A methionine, long, flexible and nonpolar, sat in a loop at the heart of this binding site. The target was a SWIM-type domain-containing protein from Thermus, possibly a single domain of it, and the binder was a nanobody. All structures and binding effects described here were computed estimates and would need confirming by experiment.

Target sequence: MPLKERLFQTLSKLEKAKALLGKVHPVAGMDGIFVVESEAQPGKRYLVDLEAETCTCPAYAQGKTRPCKHQVAVVLSLWLREKRERAQARTEARAAERPVA

Starting nanobody sequence: QVQLQESGGGLVQAGGSLRLSCAASGHTSNIAIMGWFRQAPGKEREFVGAILWHGSSTSYADSVKDRFTISRDNAKNTVYLEMNNLKPEDTAVYYCAAAEELRGVTLSRSNFDYWGQGTQVTVSS

Structure prediction before any mutation:
């Protein structure tokens, strides 16, 4: 498959994962385990295990899509959190460098 | 439908150890997570610990952390609760539970769909 097609498929999956960002929730007490709300079936939720690299959604379970959009959404949510934390640390470092009046 | 059967309960002296088993039967391929709960006389059923059905990640209540261990044997569709350094406060009926999905982000009893009958654990001082 040509490079452009491979990258377009990746970008498309990222766009689908963006729609899920508000639906990703960490499971309290289980590191690396997340619940992702289904878009297609209200009330349905899928478990994503980052270490095992698994998801309970049908697309993943049947081998149709790996990684599935739910796994990508979990990783994207963590990546965005890291970006915010780095930005906050830079702001705090700059504030600490300012002279006291 | 999933059926759960606990075994291994009994009387043990404080400081002792006990292993509970929970055998699952029926449509177990849909299980996402297994848990252990307990209920002491006059108290509400409380979370003890949980394990992912298709993984190794576990969670434990603070009161049992470092003393209890949950493991799984997928070939036997069985989950175990190894309880060490038992205390009189651990006296309770222990329940195995299973969920096909988590409806929340906590491991509360309301998120579990299937329950066993319970097995009594009594820790004497």
């Amino acid at each position: 498959m040509p490079l452009k097609e491979r990258l377009f498929q990746t970008l498309s999956k990222l766009e689908k994962a963006k729609a899920l960002l508000g639906k990703v929730h960490p499971v309290a007490g289980m590191d690396g385990i997340f619940v992702v709300e289904s878009e297609a079936q209200p009330g349905k939720r899928y478990l994503v295990d980052l270490e095992a690299e698994t998801c309970t959604c049908p697309a993943y379970a049947q081998g149709k899509t790996r990684p599935c959009k739910h796994q990508v959404a979990v990783v994207l949510s963590l990546w965005l959190r890291e970006k915010r934390e780095r930005a906050q640390a830079r702001t705090e470092a700059r504030a600490a460098e300012r002279p006291v009046a | 439908q999933v059926q759960l059967q606990e075994s291994g309960g009994g009387l043990v002296q404080a400081g002792g150890s006990l292993r509970l088993s929970c055998a699952a039967s029926g449509h177990t391929s849909n299980i996402a997570i297994m848990g252990w709960f307990r209920q002491a006389p006059g108290k509400e059923r409380e979370f003890v610990g949980a394990i992912l059905w298709h993984g190794s990640s576990t969670s434990y209540a603070d009161s049992v952390k470092d003393r209890f261990t949950i493991s799984r044997d997928n070939a036997k569709n069985t989950v175990y609760l190894e309880m060490n350094n038992l205390k009189p406060e651990d006296t309770a009926v222990y329940y195995c539970a299973a969920a096909e999905e988590l409806r929340g982000v906590t491991l509360s009893r309301s998120n579990f769909d299937y329950w066993g009958q319970g097995t009594q654990v009594t820790v004497s001082s």

Residues were numbered sequentially along each chain, not by an antibody scheme. In the starting model, the target's Met30 was met by all three of the nanobody's binding loops: Ile33 of CDR1, Leu52 and Ser59 of CDR2, and Leu107 of CDR3. CDR3 also lay against the target's Val27, Val35 and Leu47 and made polar contacts with its Ala28, Lys44 and Arg45. In each round, a script made substitutions in the parent sequence, meaning the best design up to that point.

The serine 57 to proline variant was built from the starting nanobody and was predicted to be the weaker binder. Ser57, in CDR2, had rested against the target's Ile33, whereas the variant could not be placed reliably on the target. Proline restricts the backbone and removes its amide hydrogen, which may have disturbed the shape of the loop.

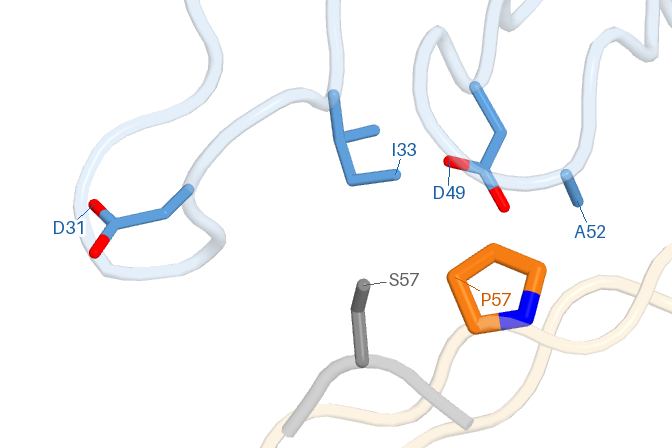
Serine 57 to proline near the target's Asp31, Ile33, Asp49 and Ala52, with the old side chain in gray, the new one in orange and target residues in blue. These views use one predicted model apiece and draw its polar contacts as dashes; the text counts only contacts that most of the models share.

With serine 59 to histidine, the nanobody was expected to bind less avidly. The CDR2 serine had hydrogen bonded to the backbone of the target's Gly29 while touching Met30. No dependable binding arrangement emerged with histidine, whose ring was perhaps too large to make that close approach.

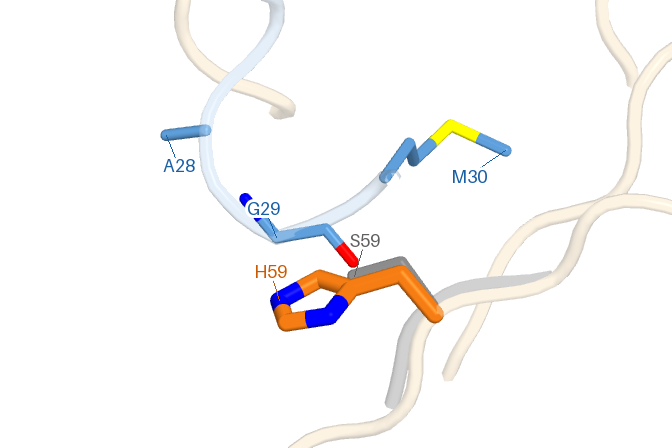
Serine 59 to histidine beside the target's Ala28, Gly29 and Met30.

The modelled interaction of the serine 59 to aspartate variant lost strength against the parent sequence. Its position on the target was uncertain too. Aspartate is smaller than histidine, but it is charged and normally cannot donate a hydrogen bond. Taken together, the two results suggested that the approach to Gly29 suited a small, neutral hydroxyl.

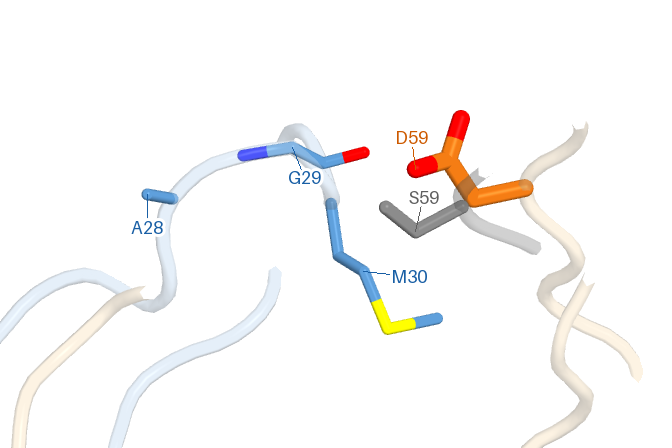
Serine 59 to aspartate beside the target's Ala28, Gly29 and Met30.

With alanine 32 to phenylalanine and serine 57 to aspartate, the nanobody was expected to bind less tightly. Ala32, in CDR1, had only grazed the target's Leu47, and the double variant gave no trustworthy complex. The ring may have been too bulky, or the new charge may have been unwelcome by the target's nonpolar Ile33 and acidic Asp31 and Asp49. This round could not separate the two effects.

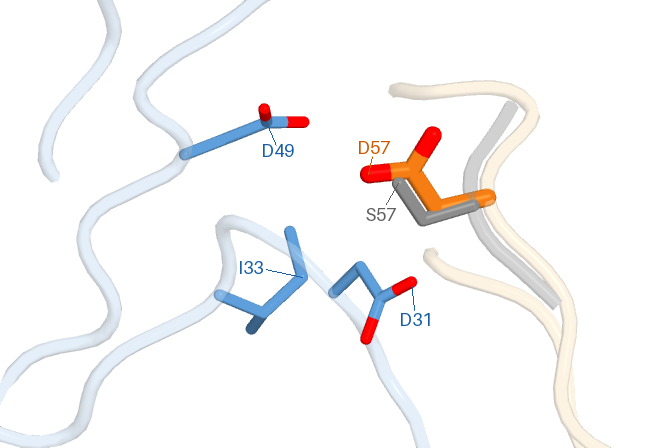
Serine 57 to aspartate, with the variant laid onto the earlier design's pose, near the target's Asp31, Ile33 and Asp49.

For alanine 32 to aspartate, leucine 102 to phenylalanine and valine 105 to threonine, the prediction was improved binding. Asp32 now lay against the target's Leu47. In CDR3, Phe102 kept the leucine's contacts with the target's Val27 and Val35 but gave up Leu47. Thr105, similar in shape to valine, still touched the target's His25 and kept the backbone-to-backbone hydrogen bond with Ala28.

Elsewhere, the nanobody's Ile33 left Met30, and its Glu101 lost a hydrogen bond to the Arg45 backbone. An aromatic ring may have covered the target's valines well, but the contacts did not clearly explain the gain, and no single substitution could be credited. All three were carried forward in the new parent sequence.

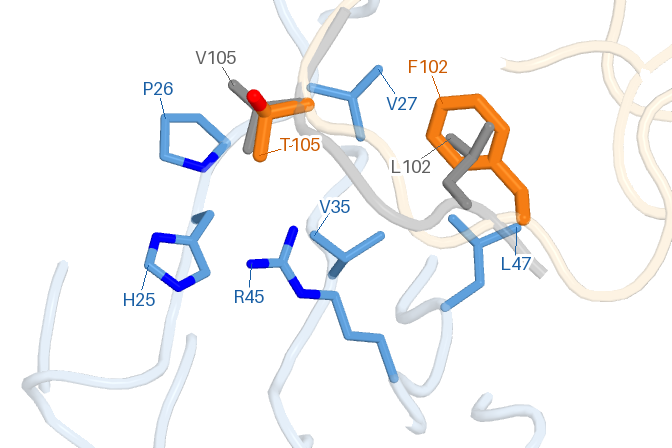
Valine 105 to threonine and leucine 102 to phenylalanine, with the target's His25, Pro26, Val27, Val35, Arg45 and Leu47.

Aspartate 32 to serine was then combined with serine 57 to arginine, and predicted binding was diminished. The parent's contacts at these positions, with the target's Leu47 and Ile33 respectively, could not be followed because the variant had no well-defined placement. Shortening residue 32 may have cost packing, or arginine may have been too long and polar for position 57.

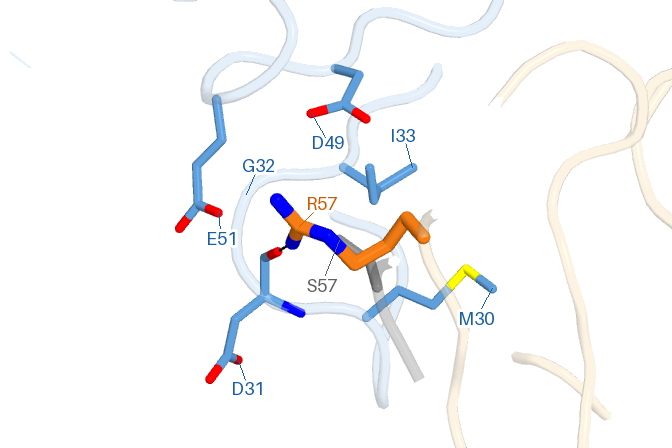
Serine 57 to arginine near the target's Met30, Asp31, Ile33, Asp49 and Glu51.

A variant with arginine 103 to aspartate and leucine 107 to valine, both in CDR3, came out as a weaker predicted binder than its parent. Arg103 had hydrogen bonded through its backbone to the target's Arg45, and Leu107 had leaned on Met30. The variant's binding mode was unresolved. Both side chains were shorter, so lost reach was a plausible cause, as was the charge reversal.

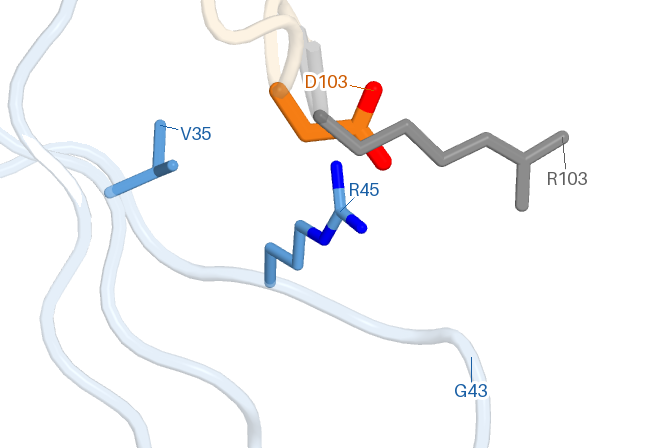
Arginine 103 to aspartate near the target's Val35, Gly43 and Arg45.

With arginine 103 to tyrosine alone, the nanobody was expected to bind much less avidly. Any residue here could in principle offer the backbone bond to the target's Arg45, yet the variant found no convincing fit. This implied that the side chain mattered too, and that a rigid, neutral ring was a poor stand-in for a flexible, positively charged chain.

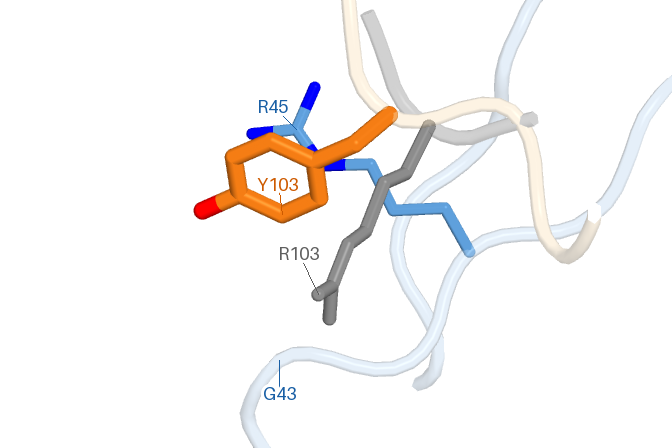
Arginine 103 to tyrosine near the target's Gly43 and Arg45.

The computed interaction of the serine 57 to phenylalanine variant lost a great deal of strength. The serine's contact with the target's Ile33 gave way to an ill-defined complex. A nonpolar neighbor can invite a nonpolar substitution, but a whole aromatic ring probably needed more room than this spot offered.

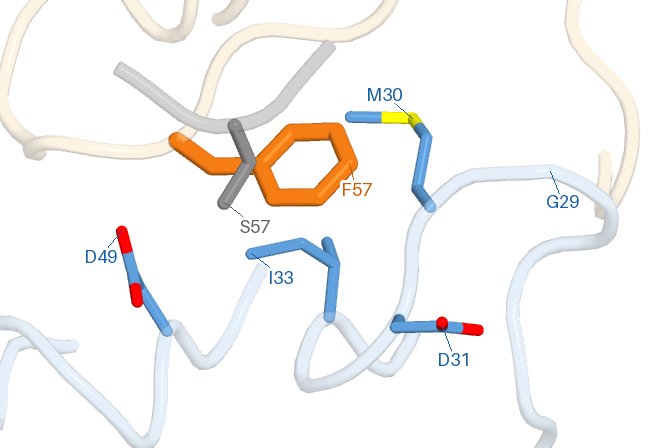
Serine 57 to phenylalanine near the target's Gly29, Met30, Asp31, Ile33 and Asp49.

With glutamate 101 to aspartate, the nanobody was expected to bind about as tightly as before. Both acids formed a salt bridge from CDR3 to the target's Lys44, whose flexible side chain could presumably accommodate the shorter partner. With no clear gain, the parent sequence kept Glu101.

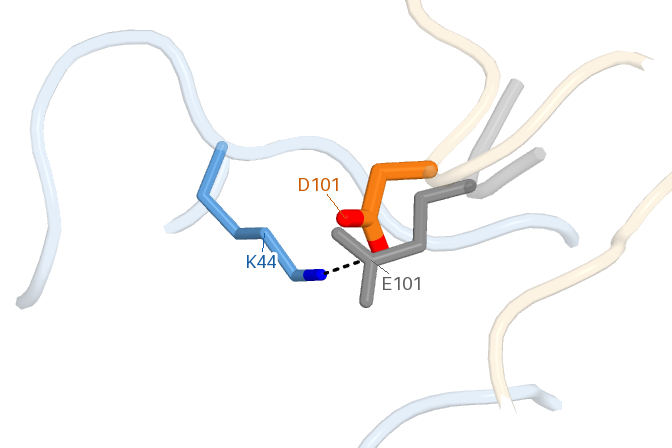
Glutamate 101 to aspartate beside the target's Lys44.

The calculation for serine 108 to arginine indicated impaired binding. This CDR3 serine had made no lasting contact with the target, and the variant's placement was doubtful. Direct contacts did not explain the loss, though an effect on the loop's conformation was possible.

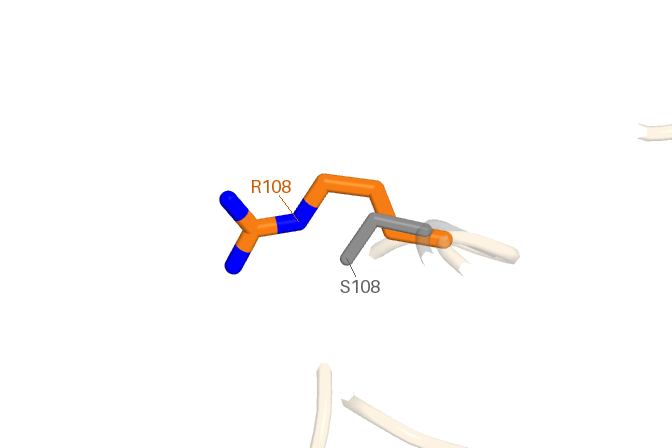
Serine 108 to arginine, with no target residue close enough to be drawn.

Isoleucine 51 to aspartate, arginine 103 to threonine and leucine 107 to phenylalanine were introduced together, and predicted binding was sharply diminished. In the parent, Ile51 of CDR2 had brushed the target's Met30, Leu107 had packed against it, and Arg103 had bonded to Arg45. No credible complex was obtained for the variant. Position 51 usually faces a nanobody's core, where a charge is costly, but losing the arginine or crowding Met30 could also have contributed.

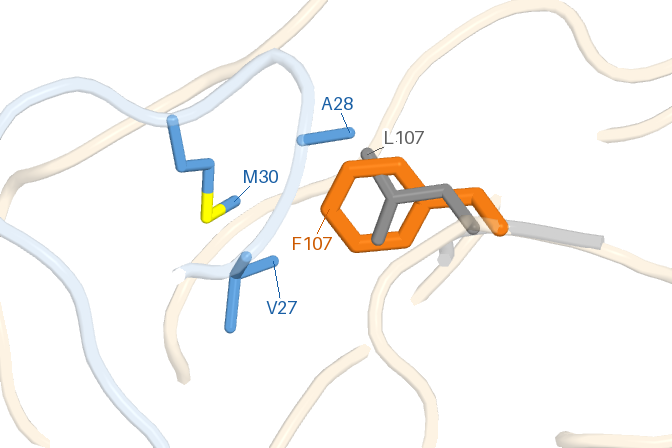
Leucine 107 to phenylalanine near the target's Val27, Ala28 and Met30.

The serine 57 to valine variant, built from the same parent sequence, was the stronger binder by prediction. Where serine had reached only the target's Ile33, valine packed against both Ile33 and Met30. It apparently added nonpolar surface without phenylalanine's bulk, proline's backbone constraint, or the charge of aspartate or arginine. As a lone substitution, it could be credited with the gain, and Val57 joined the parent sequence.

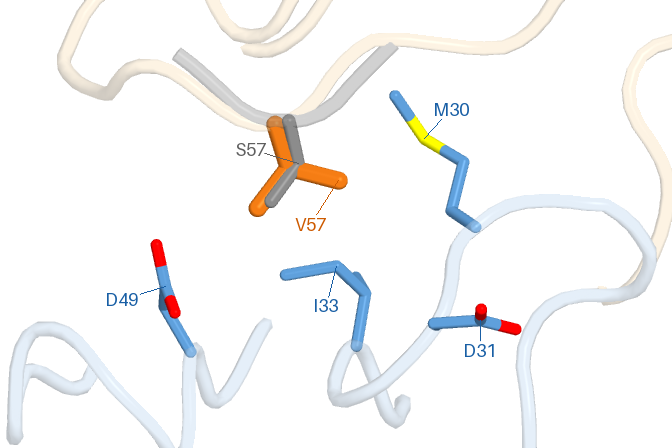
Serine 57 to valine near the target's Met30, Asp31, Ile33 and Asp49.

With glycine 104 to glutamine, the nanobody was expected to bind more avidly. This CDR3 position only skimmed the target's Val27, Val35 and Arg45 both before and after, but other contacts shifted. The nanobody's Arg103 gained packing against Arg45 and a hydrogen bond to its backbone, and the nanobody's Ser56 gained a hydrogen bond to the target's Glu51. Meanwhile, Glu101 lost its salt bridge to Lys44, and Phe102 left Val35.

Glycine allows unusual backbone freedom, so replacing it may have settled CDR3 into a shape that presented Arg103 better. Gln104 was carried forward.

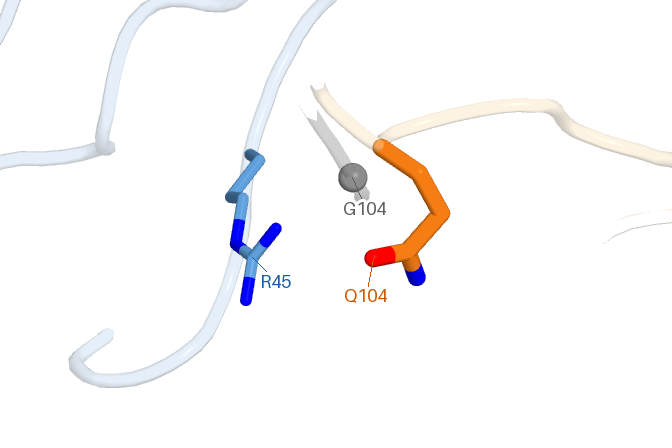
Glycine 104 to glutamine beside the target's Arg45.

The modelled interaction of a variant with leucine 52 to valine, threonine 58 to valine and serine 59 to glycine lost much strength against the parent sequence. Within CDR2, Leu52 had covered the target's Met30 and Ile33, Thr58 had lightly touched Gly29 and Met30, and Ser59 had bonded to the Gly29 backbone. The variant could not be positioned with confidence. Removing the Ser59 hydroxyl and shortening residue 52 were both plausible causes, although neither was tested alone.

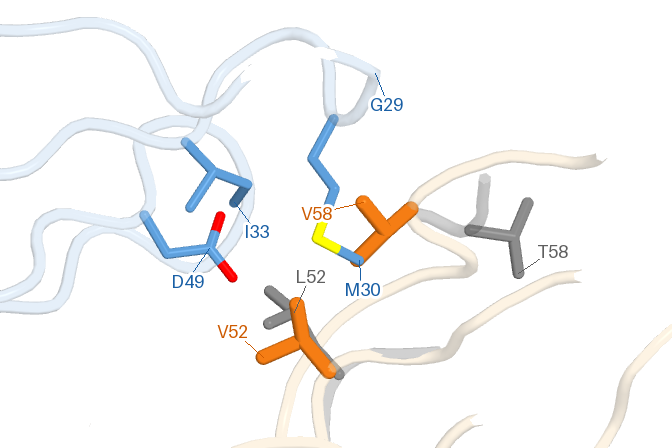
Leucine 52 to valine and threonine 58 to valine, with the variant laid onto the earlier design's pose, near the target's Gly29, Met30, Ile33 and Asp49.

With arginine 103 to aspartate, this time on its own, the nanobody was expected to bind less tightly. In this parent, Arg103 lay along the target's Arg45, Tyr46, Leu47 and Thr56, and its side chain hydrogen bonded to Thr56 and the Arg45 backbone. Aspartate kept only the packing against Arg45 and the bond made by its own backbone. The nanobody's Asp32 regained contact with Leu47, but this did not offset the loss.

An acid might have seemed a natural partner for the target's arginine. The result suggested instead that the position needed arginine's length and hydrogen bond donors, a combination that tyrosine and threonine also lacked.

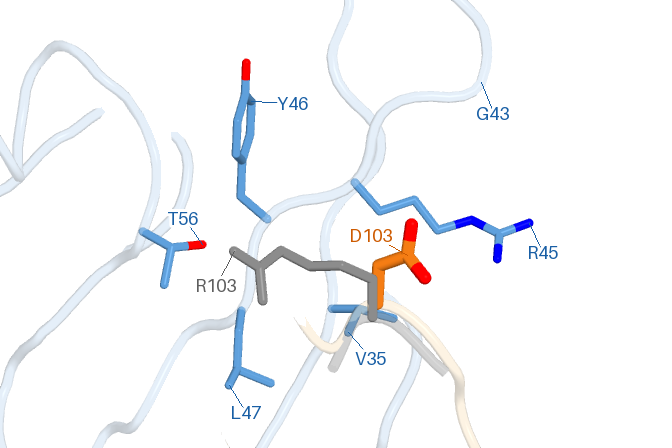
Arginine 103 to aspartate among the target's Val35, Gly43, Arg45, Tyr46, Leu47 and Thr56.

For leucine 52 to isoleucine with serine 56 to arginine, both in CDR2, the model indicated improved binding. Ile52 packed against the target's Met30 and Ile33, as leucine had. Arg56 gave up the serine's hydrogen bond to the target's Glu51 and made only marginal contact with it, while the nanobody's Asp32 came back against Leu47. A better fit of isoleucine, or a general attraction between arginine and the nearby acids, might have helped, but the contacts did not settle the cause. Both substitutions were kept.

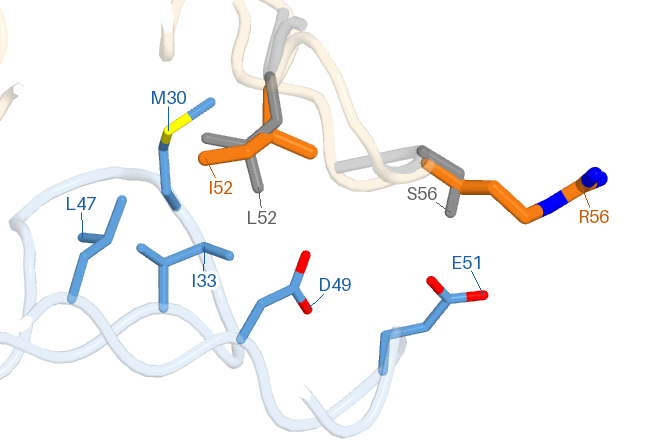
Leucine 52 to isoleucine and serine 56 to arginine, with the target's Met30, Ile33, Leu47, Asp49 and Glu51.

That variant was the best design overall, with a confidently modelled interface and far better predicted binding than the starting nanobody. It carried the substitutions Asp32, Ile52, Arg56, Val57, Phe102, Gln104 and Thr105.

Final nanobody sequence: QVQLQESGGGLVQAGGSLRLSCAASGHTSNIDIMGWFRQAPGKEREFVGAIIWHGRVTSYADSVKDRFTISRDNAKNTVYLEMNNLKPEDTAVYYCAAAEEFRQTTLSRSNFDYWGQGTQVTVSS

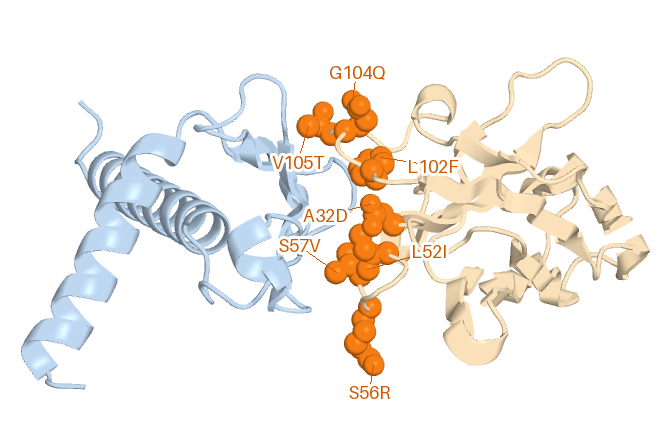
The whole final complex, with the target in pale blue, the nanobody in pale orange and the side chains that differ from the start as orange spheres.

For this target, the predictions favored moderately sized aliphatic side chains around its Met30 and Ile33. The nanobody's Ile52 and Val57 covered both, and Leu107 met Met30. They also favored a small hydroxyl at position 59 to bond with the target's Gly29 backbone, and an arginine at 103 to stretch along Arg45, Tyr46 and Leu47 and bond to Arg45 and Thr56. Glutamine was preferred to glycine at 104, probably for indirect reasons. Asp32 against the target's Leu47, Phe102 against Val27, and the backbone bond from Thr105 to Ala28 completed the interface, although those substitutions were supported only as a group. The salt bridge to the target's Lys44 appeared dispensable.

The predictions argued against proline or an aromatic ring at nanobody position 57, histidine or aspartate at 59, tyrosine or aspartate at 103, and arginine at 108. Charges at 57 and 51, and replacements for Leu107, were disfavored less certainly, since they were only tried alongside other substitutions. Overall, the models favored a snug nonpolar fit around the target's methionine, held in place by hydrogen bonds to the target's backbone.